Scientist: The target is an HTH gntR-type domain-containing protein from an unclassified Phenylobacterium: MAIRRLEPYRHAVTDLRDRLRTGVLAPGTRIVAKDVSEDLGLSPTPVREAMARLAGEGLLVERRGDGFFVRVPTAPYLAELYRLSLVILLEAQQGERRPRPDLSLVLGGEAQRDPVRAVERLFLAWAGESEGTALGAFYGLVLNQLGPVRRVEAQLLPDLAAEAQALVALAEVPNDHLRRDALTEFHARRVPFAAALAQLLAPADDG

The starting nanobody is: EVQLVESGGGLVQAGGSLRLSCVASGIDIEKSIMAWYRQPPGNERDWVATIVEELKRYADSVKGRFTVSRDNAKNTLYLQMNSLEPEDTATYYCWDFKYNIWGQGTLVTVSS

Predicted structure:
Amino acid sequence: MAIRRLEPYRHAVTDLRDRLRTGVLAPGTRIVAKDVSEDLGLSPTPVREAMARLAGEGLLVERRGDGFFVRVPTAPYLAELYRLSLVILLEAQQGERRPRPDLSLVLGGEAQRDPVRAVERLFLAWAGESEGTALGAFYGLVLNQLGPVRRVEAQLLPDLAAEAQALVALAEVPNDHLRRDALTEFHARRVPFAAALAQLLAPADDG
Amino acid sequence: EVQLVESGGGLVQAGGSLRLSCVASGIDIEKSIMAWYRQPPGNERDWVATIVEELKRYADSVKGRFTVSRDNAKNTLYLQMNSLEPEDTATYYCWDFKYNIWGQGTLVTVSS
Repeated sequence: MAIRRLEPYRHAVTDLRDRLRTGVLAPGTRIVAKDVSEDLGLSPTPVREAMARLAGEGLLVERRGDGFFVRVPTAPYLAELYRLSLVILLEAQQGERRPRPDLSLVLGGEAQRDPVRAVERLFLAWAGESEGTALGAFYGLVLNQLGPVRRVEAQLLPDLAAEAQALVALAEVPNDHLRRDALTEFHARRVPFAAALAQLLAPADDG
Repeated sequence: EVQLVESGGGLVQAGGSLRLSCVASGIDIEKSIMAWYRQPPGNERDWVATIVEELKRYADSVKGRFTVSRDNAKNTLYLQMNSLEPEDTATYYCWDFKYNIWGQGTLVTVSS
């Protein structure tokens, strides 16, 4: 019987990325390879390699002499992430696009229970992530950095479930203009809140 | 000014029918993603139906009994509710994706 398990490096990358993009590891937190190694039951080498990769993906920041920290996005940085999300999605959705009732089938229930995740999955699919495109790859980097932001949005933006339901239904419709308009409005609605969202993510003052 | 105004609610006996209207101002409903929601007494808002162009989607609890539609000339969204049950008692709201606005709601009471 073949036993399938992740290689230690991929295990560390997957675990850390999931905790970073969901905000379980809070912005500003120092990440120590020894602690992660003990938590995951891995040796430190694959963990350090995973942390270096995640710094390259923009989820961690190396501070000279102090190691790795979870990124604390500034308001301008967040606004740029939302704008970049829109630019990539609009480019990926250029031209004729076939309706995706397969996405609506998969995401329909999730839109109510976990609207943030439902929209993340929809946007990854629309960016072409599963097709190995450059747009999909870069979208994945942007989406992961927005992950913690999206999960505090409900404190400032009402009705995320209504929004998710509408977007998932839109995946079944062949109207490119309507899809592009909805993408534009989704992002435009968020950009003015970048400062307030950055404040919600800011680490507590230790002083 | 963008505004949504629901009407047509009232008291109805179980098994009855009712048609709700949502008149939109400042929005072209033909080019909109719109939905009906309801809020039962003491509960959160629940999704009822969404309309996008010709696509109509319904919550499982109302499938086969409710129909969403629109009249573009009157800029009005409708919800036809048939075979009403006491569990359908709620305040019904229409919602627009673009402006993320709700109407003020219209109360539907279904007596047993």

Where do they meet?

Colleague: On a mostly helical stretch of the target, D159 to R189. Numbering is sequential along each chain, with no antibody scheme. Binder I33, W95 and F97 surround target A166, and CDR2 covers target V173, with binder E53 hydrogen-bonding to N175 and R57 forming a salt bridge to E172. All structures and outcomes here are computed predictions, untested by experiment.

Scientist: What does K31Y+V52I+R57Y+N100H do to the binder?

Colleague: Predicted binding is much weaker. I52 and H100 add packing, but Y57 gives up the salt bridge to target E172, and I33 loses target A166 and L178. Those losses may outweigh the gains.

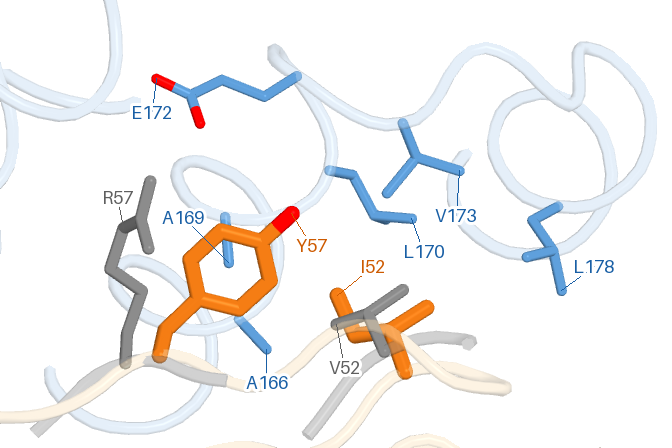
V52I and R57Y near target A169, E172 and V173, with old side chains gray, new ones orange and target residues blue. Dashes in these pictures mark polar contacts in a single prediction; only those that persist from model to model count as bonds in the text.

Scientist: And K31P+L55K+R57N+Y99F?

Colleague: It is predicted to be neutral, so the starting design remains the current lead. N57 only hydrogen-bonds to target E172, but K55 takes over the salt bridge, which may compensate.

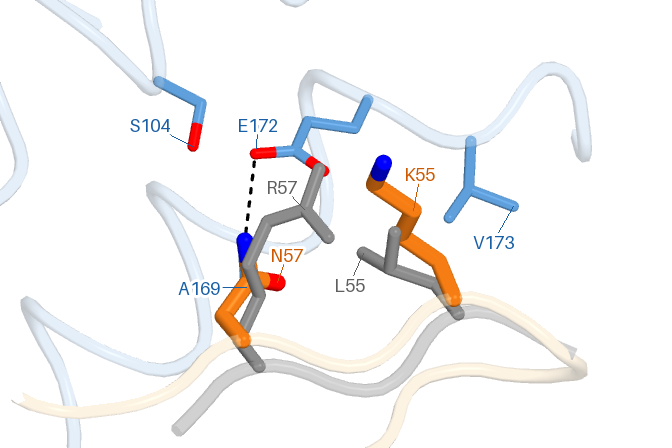
L55K and R57N beside target A169, E172 and V173.

Scientist: What about R57N alone?

Colleague: It underperforms badly in silico. The short, neutral asparagine only grazes target E172, and no other salt bridge forms there. That supports the idea that K55 compensates in the previous variant.

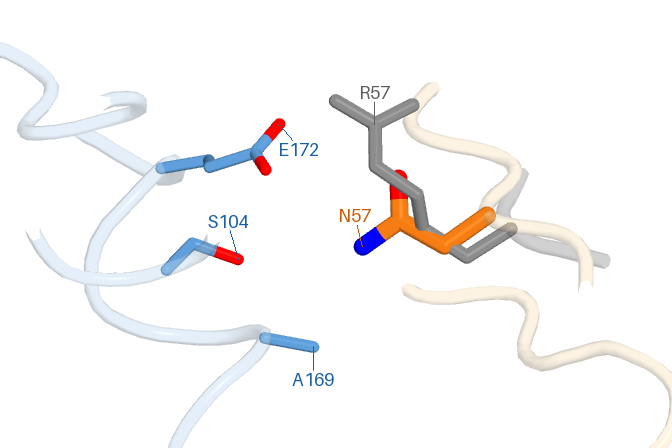
R57N with target S104, A169 and E172.

Scientist: How does V52L+E53H+W95V+F97D fare?

Colleague: It is predicted to be strongly deleterious, with no reliable binding arrangement. Both aromatic rings over target E163 and A166 are gone, and D97 could repel E163, though no one substitution can be blamed.

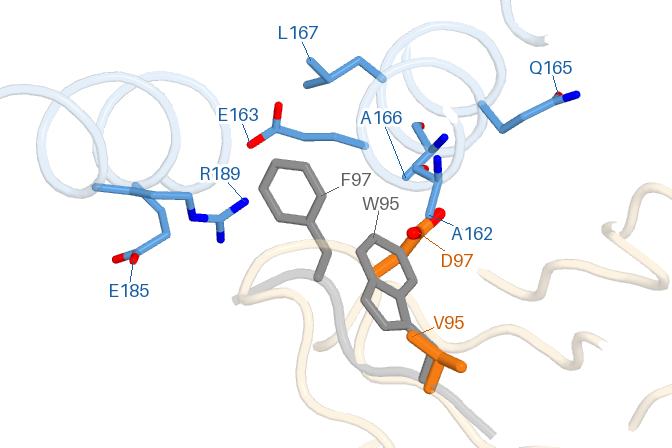
F97D and W95V overlaid on the earlier pose, near target E163, A166 and L167.

Scientist: And just F97V?

Colleague: Predicted binding is far weaker, and the nanobody cannot be placed with confidence. Binder F97 lies against target E163, A166, L167 and A182. Valine is also hydrophobic, but probably too short to span that surface.

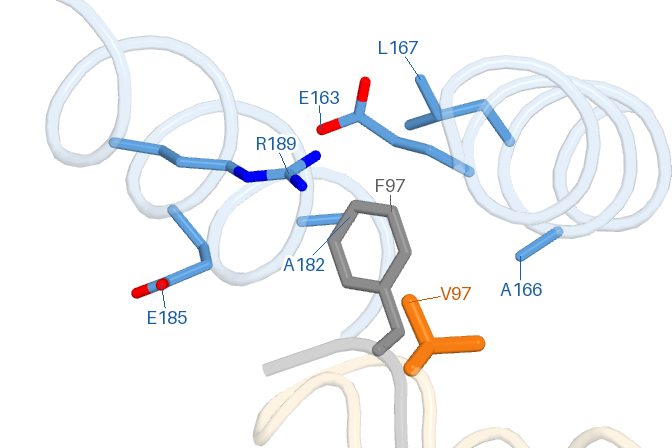
F97V among target E163, A166, L167 and A182.

Scientist: What happens with E53N+W95I?

Colleague: This variant falls far behind in silico, without a dependable pose. Isoleucine may not replace the broad tryptophan ring across target A162, E163 and A166, but the change beside target N175 could also contribute.

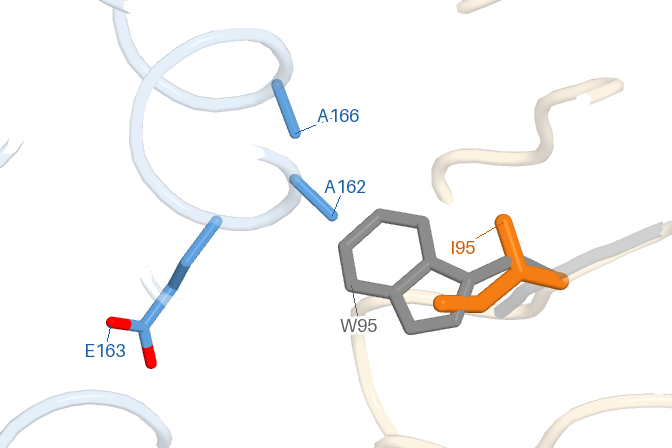
W95I superimposed on the earlier pose, with target A162, E163 and A166.

Scientist: Take T50D+L55H+R57V+F97L.

Colleague: The prediction is strongly deleterious, and the interface is too uncertain to read. The variant removes the positive partner of target E172 along with the binder's F97 ring, and each kind of loss is costly alone.

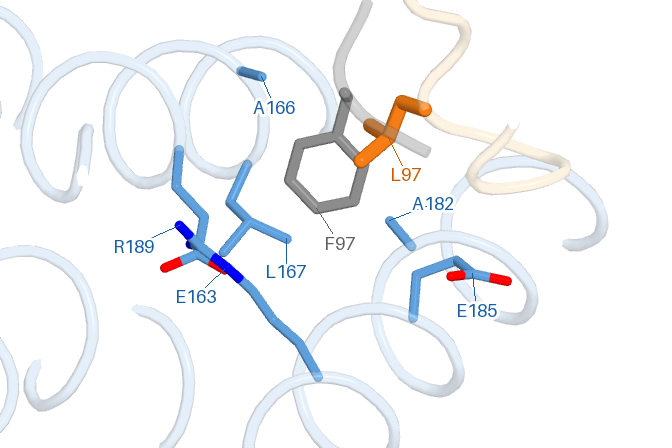
F97L near target A166, L167 and A182.

Scientist: What does I33N do?

Colleague: It weakens predicted binding. In CDR1, I33 rests on target A166, L170 and L178. Asparagine trades that packing for a hydrogen bond to the A166 backbone, apparently a poor exchange on such a nonpolar patch.

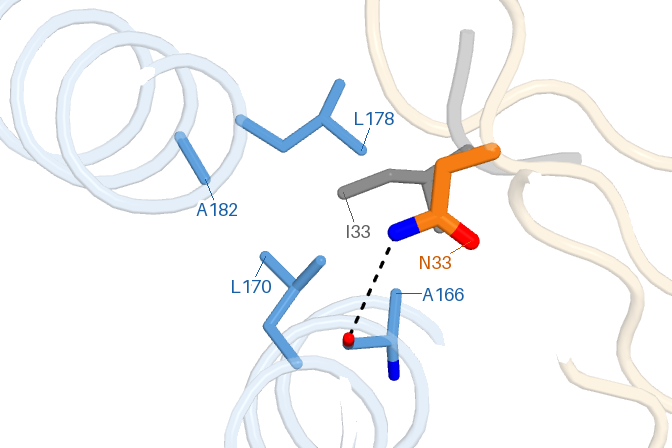
I33N facing target A166, L170 and L178.

Scientist: And K31E?

Colleague: It is predicted to be beneficial and becomes the current lead. Either side chain at this CDR1 position merely brushes target L178. Binder V52 gains packing on target A169 and L170, but no direct contact explains the benefit of reversing the charge.

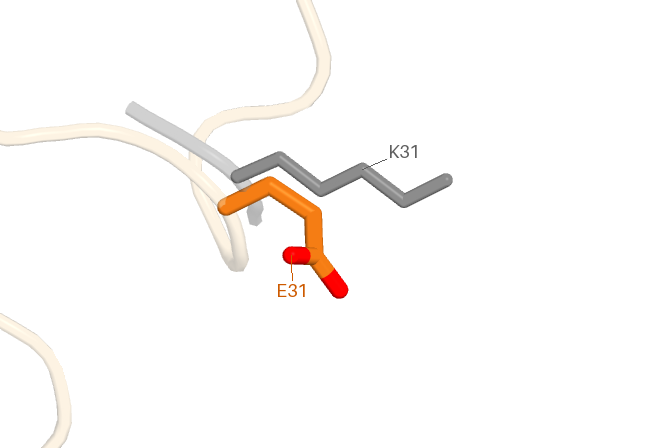
K31E, with no target residue close enough to draw.

Scientist: What comes of adding R57K+Y99K?

Colleague: Predicted binding is stronger, and both are carried forward. K57 keeps the salt bridge to target E172 and also leans on A169, while K99 just reaches target R189. Lysine may fit position 57 better, but the pair is not separated.

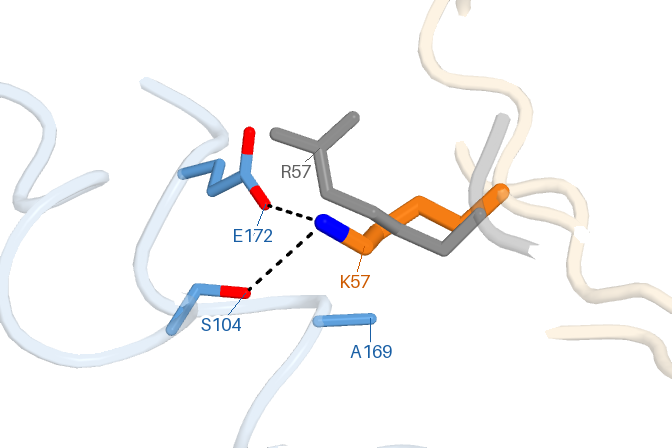
R57K beside target S104, A169 and E172.

Scientist: How about F97I+K98W?

Colleague: It underperforms by a wide margin in silico, yielding no trustworthy pose. Like valine, isoleucine probably cannot reproduce the ring's fit against target L167 and A182. The part played by binder W98 is unknown.

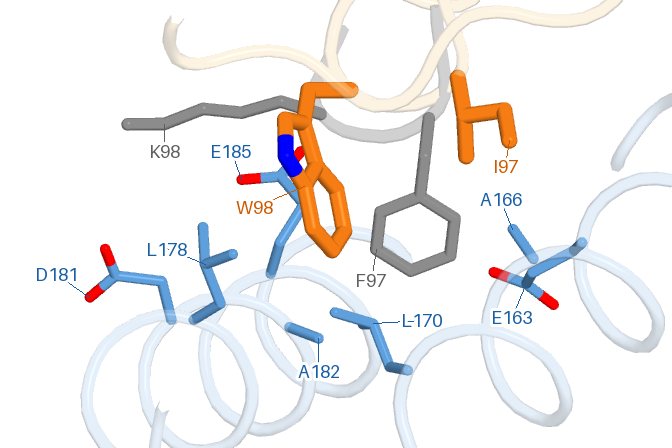
F97I and K98W near target A166, L178, A182 and E185.

Scientist: And D28I?

Colleague: Predicted binding is essentially unchanged, so it is not kept. Neither side chain at this CDR1 position makes lasting contact with the target.

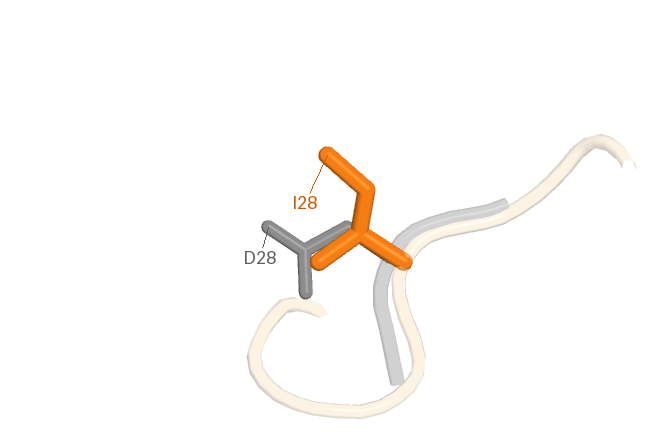
D28I, with no target residue near enough to show.

Scientist: What of E31F+I33V+V52F+W95R?

Colleague: Together they are predicted to be highly deleterious, and the binder's placement is unresolved. A charged arginine replaces the ring over target A162 and A166, while the side chains facing target L170 and V173 change size. Any of these could spoil the fit.

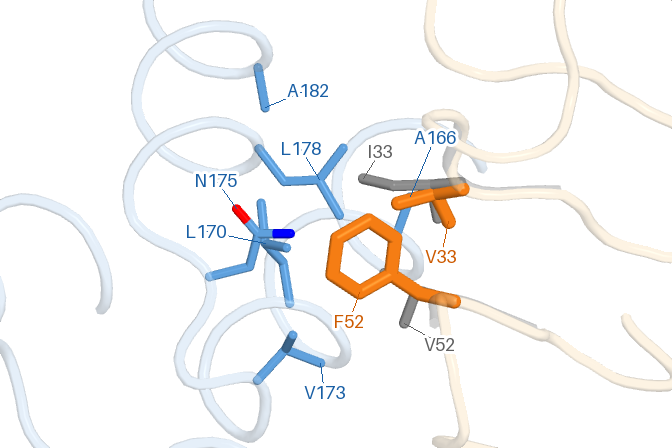
I33V and V52F laid onto the earlier pose, near target L170, V173 and L178.

Scientist: And E31K+E53L+K57D+F97L?

Colleague: Predicted binding is much weaker, with no credible complex to inspect. The variant undoes K31E, removes the side-chain partner of target N175, puts an acid opposite target E172 and loses the F97 ring, so several causes are plausible.

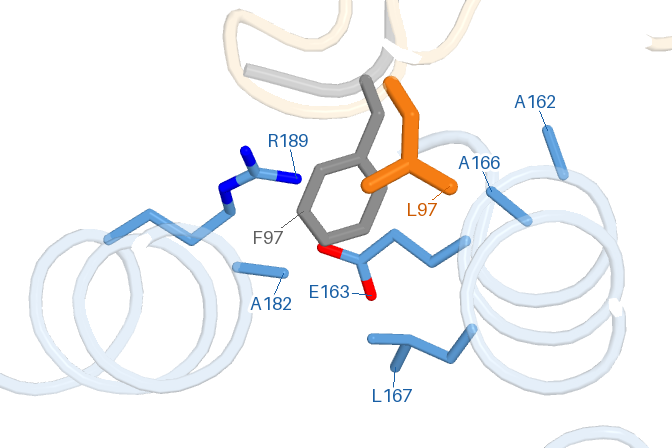
F97L overlaid on the earlier pose, among target E163, A166, L167 and A182.

Scientist: How does E31D+L55E+K57Q+N100V compare?

Colleague: It underperforms the current lead in silico. Q57 still rests on target A169 but loses the salt bridge, and E55 brings a like charge close to target E172. New packing by V100 on target D159 and R189 seems insufficient to offset this.

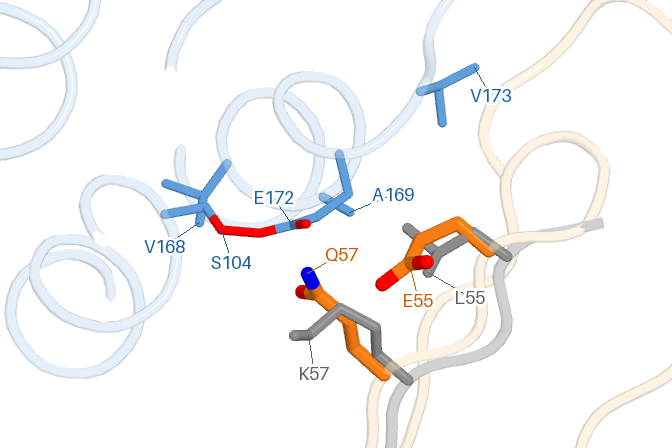
L55E and K57Q around target A169, E172 and V173.

Scientist: What about I29V+E53D+K98F+N100H?

Colleague: That variant outperforms in silico and becomes the current lead. Where K98 offers a backbone hydrogen bond to target R189, F98 lies across target L178, D181, A182 and E185. H100 turns a marginal position into one that hydrogen-bonds to target E185 and packs against R189. D53 retains the bond to target N175, and V29 makes no stable contact. Binder W95 takes over from W102 in bonding to target D159, while F97 loses its backbone bond to R189. Broader CDR3 coverage plausibly explains the gain, though no substitution is isolated.

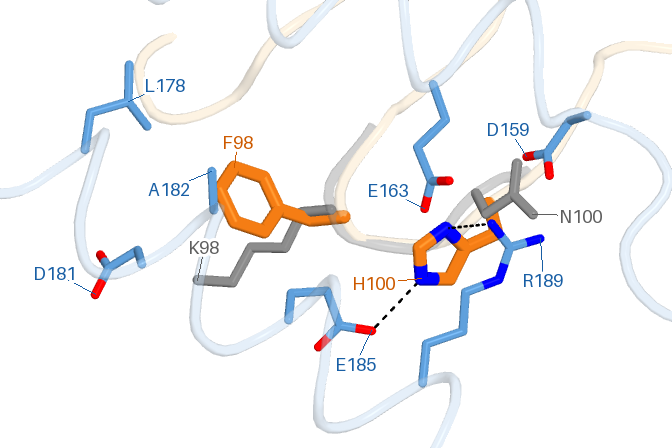
K98F and N100H with target L178, D181, A182, E185 and R189.

Scientist: And E31M+I33F+D53L+H100D?

Colleague: Predicted binding drops sharply, leaving no convincing pose. F33 may crowd target A166 and L170, the L53 side chain cannot hydrogen-bond to target N175, and D100 could repel target E185.

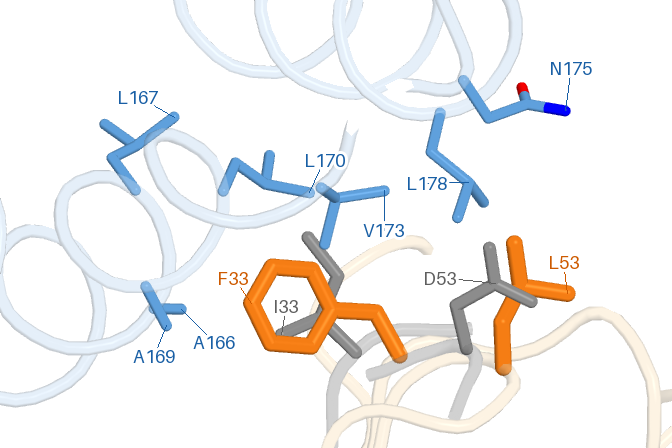
I33F and D53L near target A166, L170, V173 and N175.

Scientist: Which design is best overall?

Colleague: The one carrying I29V+K31E+E53D+R57K+K98F+Y99K+N100H. It far outperforms the start in silico, with a confidently modelled interface: EVQLVESGGGLVQAGGSLRLSCVASGIDVEESIMAWYRQPPGNERDWVATIVDELKKYADSVKGRFTVSRDNAKNTLYLQMNSLEPEDTATYYCWDFFKHIWGQGTLVTVSS

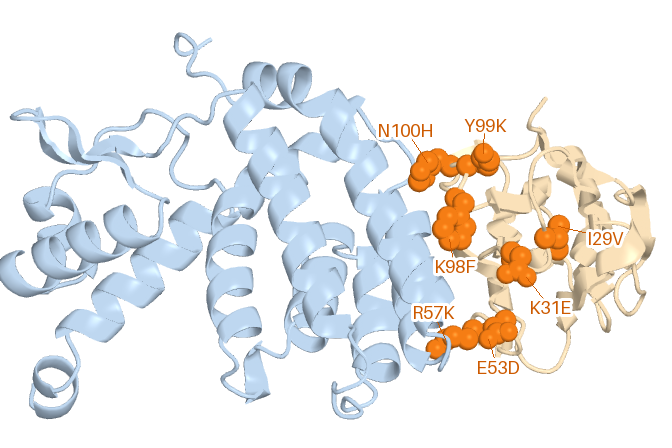
The final complex, target pale blue and binder pale orange, with side chains that differ from the start as orange spheres.

Scientist: So what does this target want from a binder?

Colleague: The predictions favor a hydrophobic center around target A166, whose small side chain presumably leaves room for large partners. Binder F97 and I33 have the clearest support, from single substitutions. An aromatic W95 also looks important, although it only changes alongside other positions.

Around that center, they favor a positive side chain at binder 57, or perhaps 55, for target E172, nonpolar packing from 52 on target V173, and a hydrogen-bonding residue at 53 for target N175. F98 and H100 are favored as part of a group, extending coverage toward target E185, and glutamate is preferred to lysine at 31 for unclear reasons.

They argue against replacing the ring at 97 with an aliphatic side chain, making 33 polar, and leaving target E172 without a positive partner or facing another acid.